Shaping a nanobody to a putative Se/S carrier domain from Clostridia

A tyrosine, the second of an adjacent pair, sits in a loop just beyond the end of a helix, offering both an aromatic ring and a polar hydroxyl. It belongs to the target, a putative Se/S carrier protein-like domain-containing protein from Clostridia, of which the sequence here may be a single domain.

Target sequence: MKENKTFLATFLSVSHAVKFEKVLKQAGYYTYSIPVPREISSSCGIAVRFTGESTDFIEGFVKTHKLQMDRLYEVKENEDTGKKSYMLISDKP

The binder is a 120-residue nanobody (VHH) with the usual three variable loops, CDR1, CDR2 and CDR3.

Starting nanobody: QVKLQQSGGGLVQPGGSLRLSCAASESFSGYQAMGWYRQAPGNQRELVATILSDGSAVYADSVKGRFTISRDNAKNTVYLQMNNLEPGDTAVYYCNLRVLRSSGYTENYWGQGTQVTVSS

This is the structural model for those sequences.
């Protein structure tokens, strides 16, 4: 059974974002870069959106692969309206 | 559905070695990662070692230098050689396969688990 959630990571620099996206793609995550949503303040204008398992799994993956990110959000979509919201999961994990 | 068949494990004294293997029932092209996680009683499951799509290996700091992961692509099988085992390595070890499908979804498959016990 698939257990997929949508996450958004923000970064202090473009180089951190590029590495994060590359490693997640190589690990089999559906991953791509987007402009940081207007609801979110970030030092870098690029965010990485990806689908993955649970929050704990993603944080463990980031630690083990020594990836750097500024903040991690879970993306929630209201099924009735289609509006997206961003729930902060972790600050500088 | 993909099946993961694990083998290996068991009881060993500190300083000993074990080899785990995990065979996937299918082969995949594209992005995938295959490796091991472990879970000790009362703890969350943690990544031990994984081989990424580009063939590079990544290890948890606690096992680096002692464990080696390898892959036989012809058999869709990964191996974990565990050397210089310590009591802290005692856990159930789960094989994991993560596959990015052409539909744009990541799928996770888990093996049945195998007990590794390191005790004097």

Residues are numbered sequentially along each chain, not by an antibody scheme. All structures here are computed, and each change in binding reflects how a structure prediction model rates that variant's interface, not a measurement. Every step edits the working design, the best so far, and is compared with it. Edits are always to the binder. The starting nanobody has no dependable predicted position on the target.

The first step, G104P in CDR3, is predicted to stabilize the complex. The nanobody now takes up a defined position, with the proline ring resting against target Y30, the tyrosine introduced above. Glycine leaves a backbone very flexible, whereas proline restricts it and offers a nonpolar surface that suits an aromatic partner. Either property could explain the gain. G104P enters the working design.

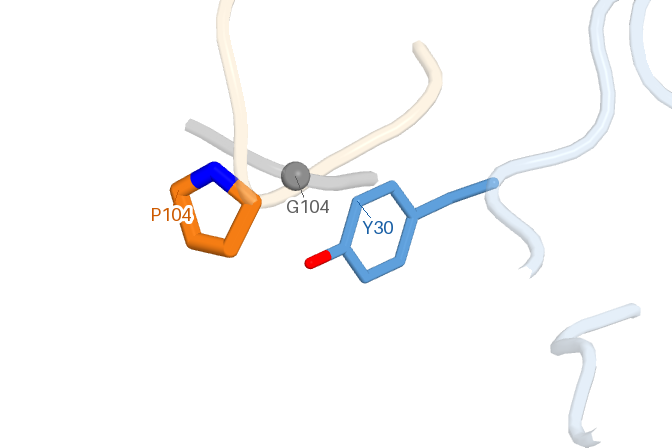
G104P beside target Y30, with the old side chain in gray, the new one in orange and target residues in blue. Each close-up shows one of several predicted models, with close polar atoms joined by dashes; the description keeps to bonds found in a majority of the models.

With Y31N in CDR1, predicted binding is essentially unchanged. The asparagine lies against target K25 and Q26 on the helix, as the tyrosine did. Nearby, binder Q32 gains a backbone hydrogen bond with target Q26 and binder L100 reaches target K25, while the backbone of binder D54 loses its bond to Q26. The large ring appears dispensable, but the working design keeps Y31.

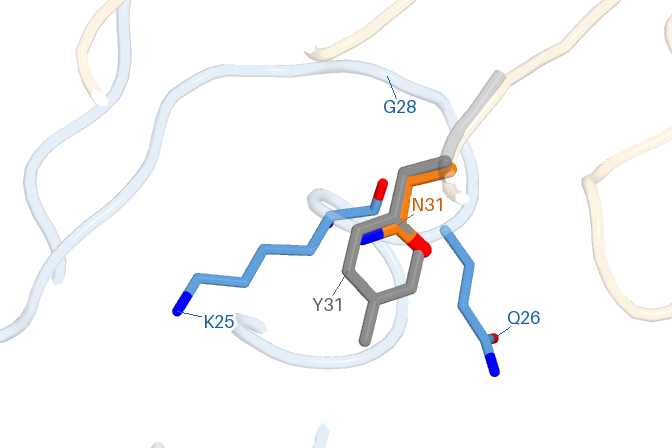
Y31N with target K25, Q26 and G28.

S53N+T106I, in CDR2 and CDR3, is expected to reduce affinity sharply. The model can no longer place the nanobody reliably. Binder S53 had hydrogen-bonded to the backbone of target Q26, and binder T106 to the backbone of target G28 and Y30. Asparagine needs more room than serine, and isoleucine has no hydroxyl to donate a bond, so either edit could be responsible. Neither is kept.

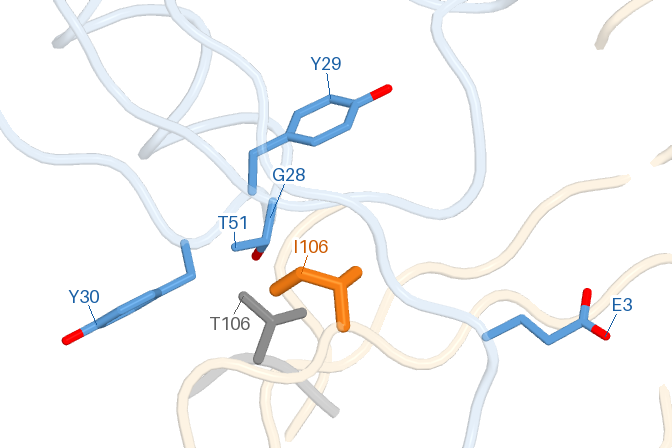
T106I with target E3, G28, Y29, Y30 and T51.

The variant with Q32F in CDR1 is expected to be a stronger binder. Yet phenylalanine, like glutamine before it, only grazes target Q26, A27 and G28. Elsewhere, binder S53 stops packing against target Q26, and binder T106 loses its bond to the backbone of target Y30. These contacts do not explain the gain, though an effect on the shape of CDR1 is possible. Q32F is carried forward.

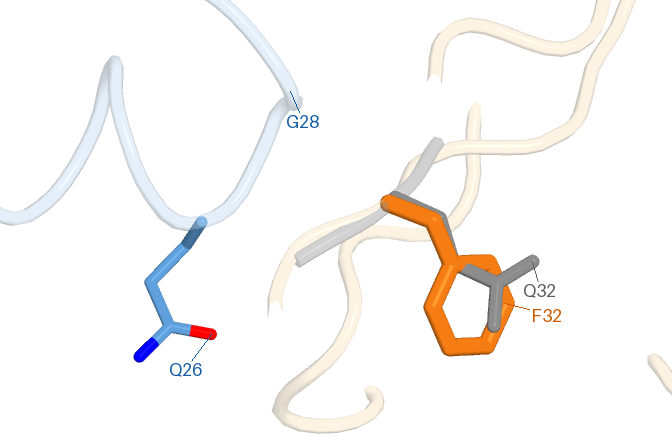
Q32F with target Q26 and G28.

For L100T in CDR3, predicted binding is improved. Leucine simply lay against target G28 and Y30. Threonine still touches Y30, but its side chain also hydrogen-bonds to the backbone of target G28, Y29 and Y30, and its own backbone pairs with that of G28. Binder T106 trades its bond to G28 for one to the Y30 backbone and settles against Y29, while framework Y37 of the binder meets target F57. An exposed loop backbone offers polar groups that a hydroxyl can satisfy and a hydrocarbon cannot, which is the likely advantage. L100T joins the working design.

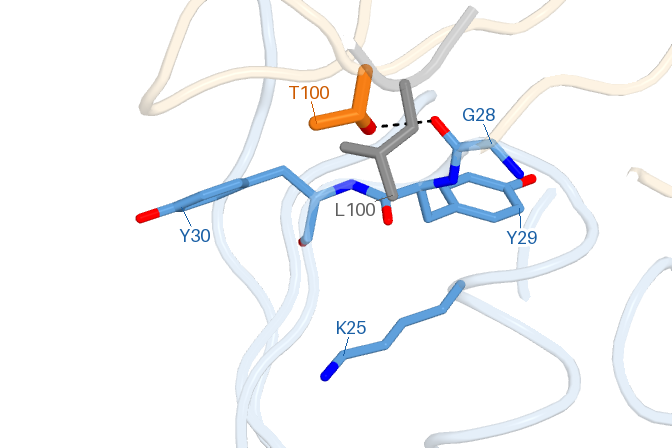
L100T with target K25, G28, Y29 and Y30.

A33S in CDR1 leaves predicted binding about the same. Serine keeps the alanine's contact with target A27 and adds a hydrogen bond to that residue's backbone, and the backbone of binder P104 gains a bond to target T51. A new hydrogen bond need not bring a net benefit, since polar groups must give up water to form it. The working design retains A33.

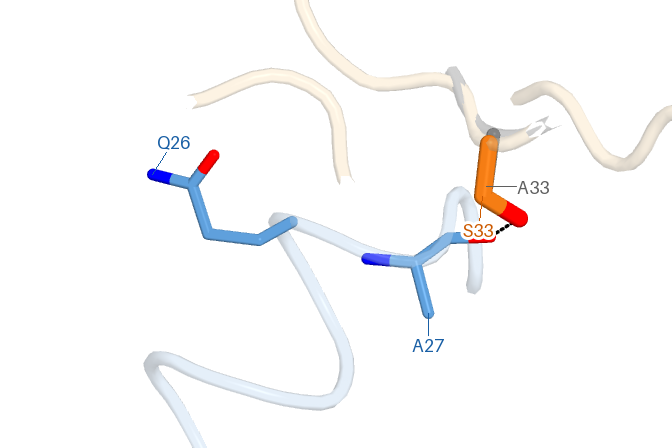
A33S with target Q26 and A27.

At the same position, A33Y is predicted to destabilize the complex severely. Alanine sat directly against target A27, and with tyrosine no convincing docked arrangement remains. Since alanine and serine both fit, the simplest inference is that the space is too tight for a ring. The edit is discarded.

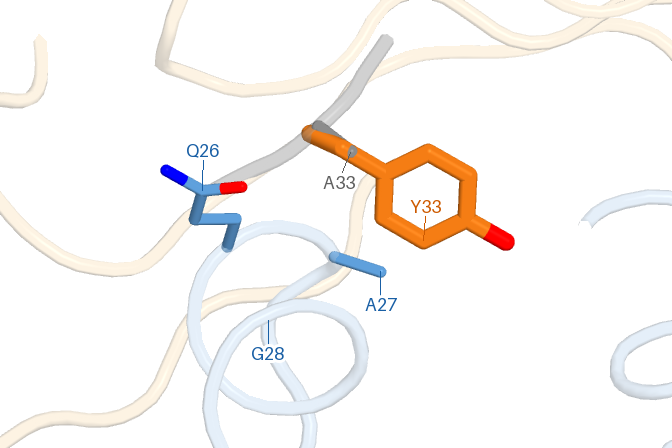
A33Y with target Q26, A27 and G28.

T106D in CDR3 is expected to give a much weaker binder. The threonine hydrogen-bonds to the backbone of target Y30 and T51 and to the T51 side chain, while its own backbone bonds to target N4 and T51. Aspartate keeps only the contact with target Y29 and the bond to the T51 side chain. Binder N108 also loses its backbone pairing with target M1, and a new contact between binder L52 and target H65 does not compensate. A carboxylate cannot donate hydrogen bonds to backbone carbonyls as a hydroxyl does, which probably contributes. T106 stays.

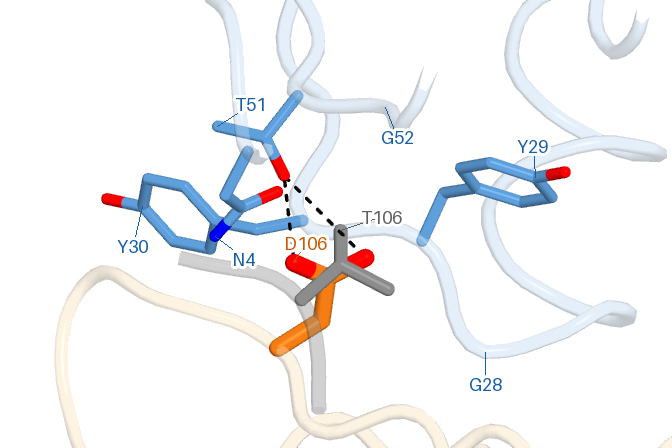
T106D with target N4, G28, Y29, Y30, T51 and G52.

With L52Y+V58F, both in CDR2, predicted binding is greatly reduced. Binder L52 had rested on target Q26 and A27, and binder V58 on target T64 and H65, at the end of a second helix. With both enlarged to aromatic rings, the model finds no trustworthy fit. Crowding is plausible, but it cannot be assigned to either position, and the pair is dropped.

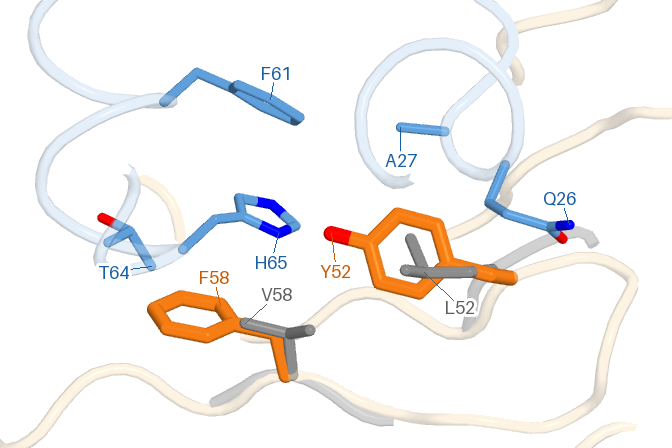
L52Y+V58F laid onto the earlier design's pose, with target Q26, A27, F61, T64 and H65.

R98A+V99Q in CDR3 is expected to cause a large fall in affinity. The docked arrangement becomes uncertain. Binder R98 had stretched along target G28 and Y29, hydrogen-bonding to Y29 and to the backbone of target A27, and alanine can reproduce neither that reach nor those bonds. Binder V99 only brushed G28. The arginine is thus the more obvious suspect, although V99Q could disturb the loop itself. Both original residues remain.

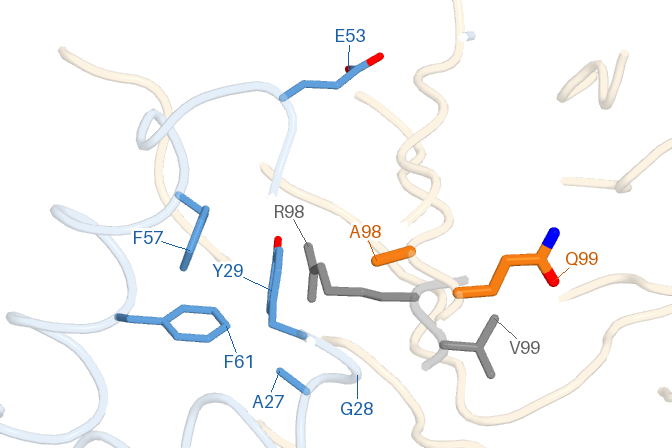
R98A+V99Q with target A27, G28, Y29, E53, F57 and F61.

N108G, late in CDR3, is predicted to destabilize the complex greatly. The asparagine had packed against and hydrogen-bonded to target E53, while its backbone paired with target M1. With glycine, the nanobody has no well-defined placement. Removing the amide and loosening a backbone that lies along a target strand may both matter. N108 is retained.

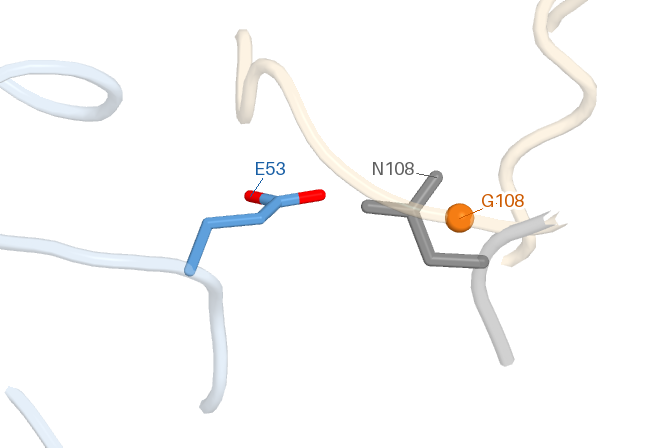
N108G laid onto the earlier design's pose, with target E53.

Under L52I in CDR2, predicted binding is reduced. Isoleucine keeps the leucine's contacts with target Q26 and A27 and even reaches target F61. However, the backbone of binder D54 loses its bond to target Q26, and binder N108 its pairing with target M1. The two side chains are isomers, so shape is the likely cause: branching next to the backbone may shift how the nanobody sits. The working design keeps leucine.

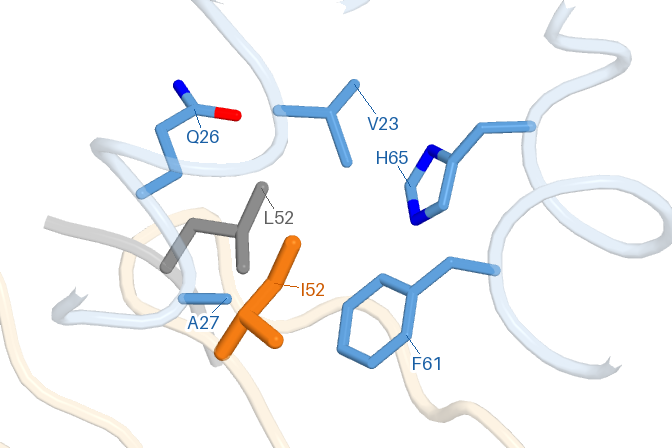
L52I with target V23, Q26, A27, F61 and H65.

The combination S53A+V99G, in CDR2 and CDR3, is expected to be a far weaker binder. No reliable complex emerges. Alanine lacks the hydroxyl with which binder S53 bonded to the backbone of target Q26. Binder V99 hardly met target G28, but glycine there could make CDR3 floppier. The two effects cannot be separated, and neither edit is adopted.

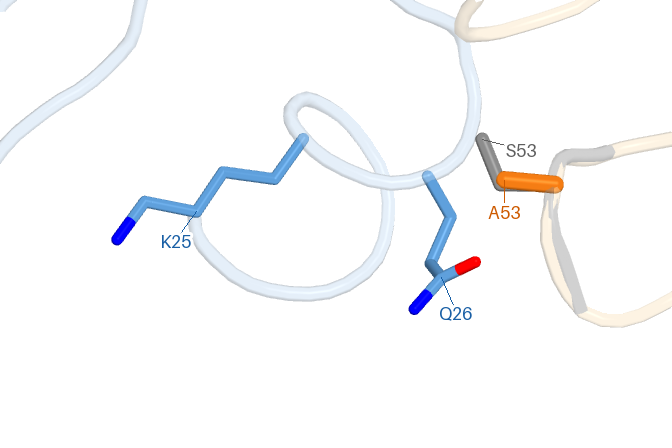
S53A laid onto the earlier design's pose, with target K25 and Q26.

T106Q in CDR3 is expected to reduce affinity. Glutamine preserves the contact with target Y29 and the bonds to the Y30 backbone and the T51 side chain, but the other bonds to target N4 and T51 disappear. Binder T100 and N108 lose their backbone pairings with target G28 and M1, although binder L52 gains target H65. The amide can donate hydrogen bonds, which may be why it fares less badly than aspartate, yet it seems too long to hold the loop as threonine does. T106 is kept.

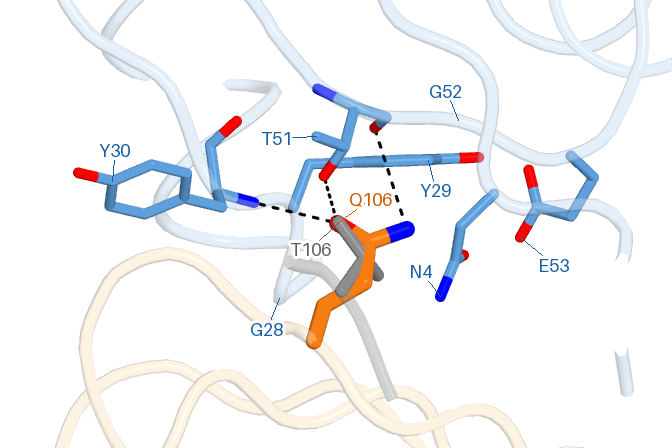
T106Q with target N4, G28, Y29, Y30, T51, G52 and E53.

T100I in CDR3 is predicted to destabilize the complex. Isoleucine lies against target G28, Y29 and Y30 but makes none of the threonine's hydrogen bonds. Contacts from binder Y37, D54 and T106 to target F57, Q26 and Y29, respectively, are also lost. Binder R98 gains a salt bridge with target E3, while binder D61 comes close to the like-charged target E59. Isoleucine shares threonine's branching, so this result and the earlier leucine both point to the hydroxyl as the useful feature. Threonine stays.

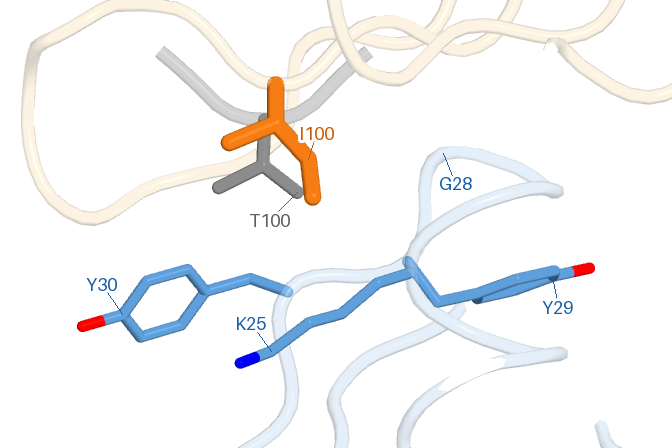
T100I with target K25, G28, Y29 and Y30.

With R98W in CDR3, the variant is expected to be a much weaker binder. The model loses confidence in where it docks. Tryptophan is large, but its rigid ring presumably cannot follow the arginine's path along target G28 and Y29 or replace its bonds to Y29 and the A27 backbone. This single edit shows that the prediction is sensitive to position 98 by itself. R98 remains.

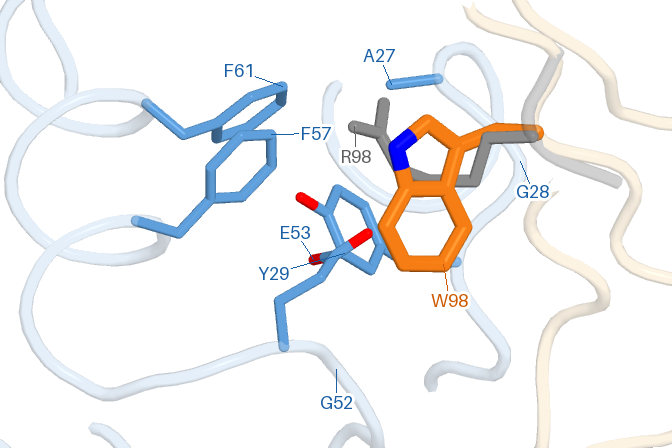
R98W laid onto the earlier design's pose, with target A27, G28, Y29, G52, E53, F57 and F61.

For P104I+Y105V in CDR3, predicted binding is reduced. Isoleucine still touches target Y30, but valine only skims target N4, Y30 and T51, where the tyrosine had packed against N4. Binder T106 gains contact with target T51, while binder N108 loses its pairing with target M1. The cost could come from losing proline's stiffness, tyrosine's surface or both. The pair is set aside.

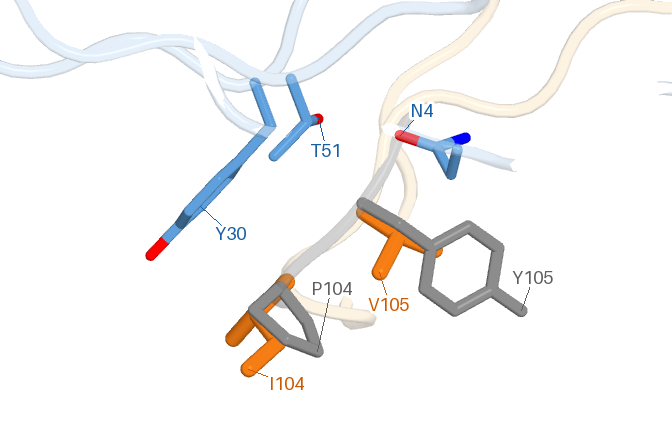
P104I+Y105V with target N4, Y30 and T51.

Y31N+V58Y, in CDR1 and CDR2, is expected to enhance affinity greatly. Binder N31 touches target K25 but gives up Q26, and binder Y58 lies against target H65, whereas valine touched both T64 and H65. Binder T50 now packs against H65 and hydrogen-bonds to it, and binder D54 bonds to target Q26 through its side chain instead of its backbone. Y31N alone made little difference earlier, which suggests a role for the tyrosine beside the histidine ring. That test used a different working design, however, and V58Y is never tried alone, so the gain belongs to the pair. Both edits are carried forward.

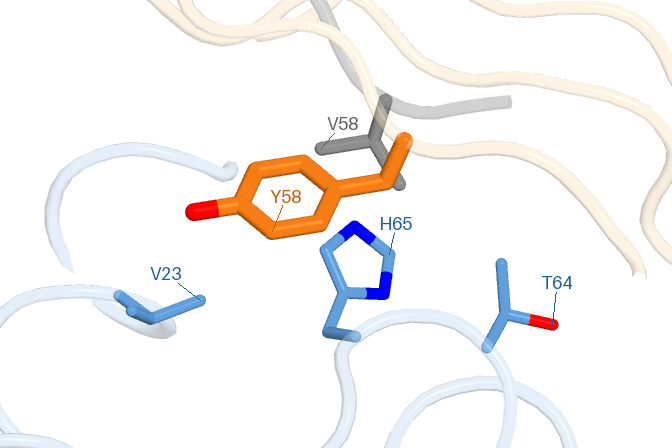
V58Y with target V23, T64 and H65.

The best design overall carries Y31N+Q32F+V58Y+L100T+G104P. It has a confidently modelled interface and is expected to be a far stronger binder than the starting nanobody.

Final nanobody: QVKLQQSGGGLVQPGGSLRLSCAASESFSGNFAMGWYRQAPGNQRELVATILSDGSAYYADSVKGRFTISRDNAKNTVYLQMNNLEPGDTAVYYCNLRVTRSSPYTENYWGQGTQVTVSS

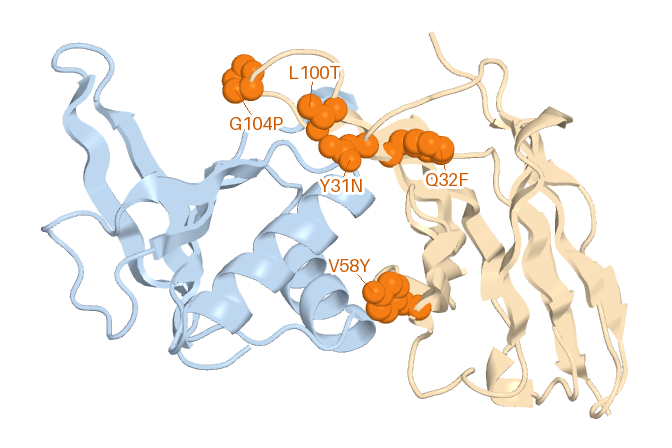
The whole final complex, with the target in pale blue, the binder in pale orange and side chains that differ from the start as orange spheres.

On this target, the predictions favor a CDR3 that hydrogen-bonds to exposed backbone. Target A27 through Y30 and the neighboring T51 are best served by threonines at binder positions 100 and 106 and a long, polar arginine at 98, which in the final model also forms a salt bridge with target E53. Proline at binder 104 suits the ring of target Y30, and asparagine at 108 engages E53 while its backbone pairs with target M1.

Against the helix end at target Q26 and A27, the predictions favor alanine or serine at binder 33 and leucine at 52. Serine at 53 and valine at 99 are worth keeping, though they were changed only in paired edits. Phenylalanine is preferred to glutamine at 32 for reasons the contacts leave open. Target H65 is met by binder T50 and Y58, the latter favored in combination with N31, while binder framework residues Y37, L47 and W110 cover target F57 and F61.

The predictions argue against hydrocarbon side chains at binder 100, aspartate or glutamine at 106, a bulky ring at 33 or 98, isoleucine at 52 and glycine at 108. Where this target presents its loop backbone, they favor a short hydrogen-bond donor over extra bulk.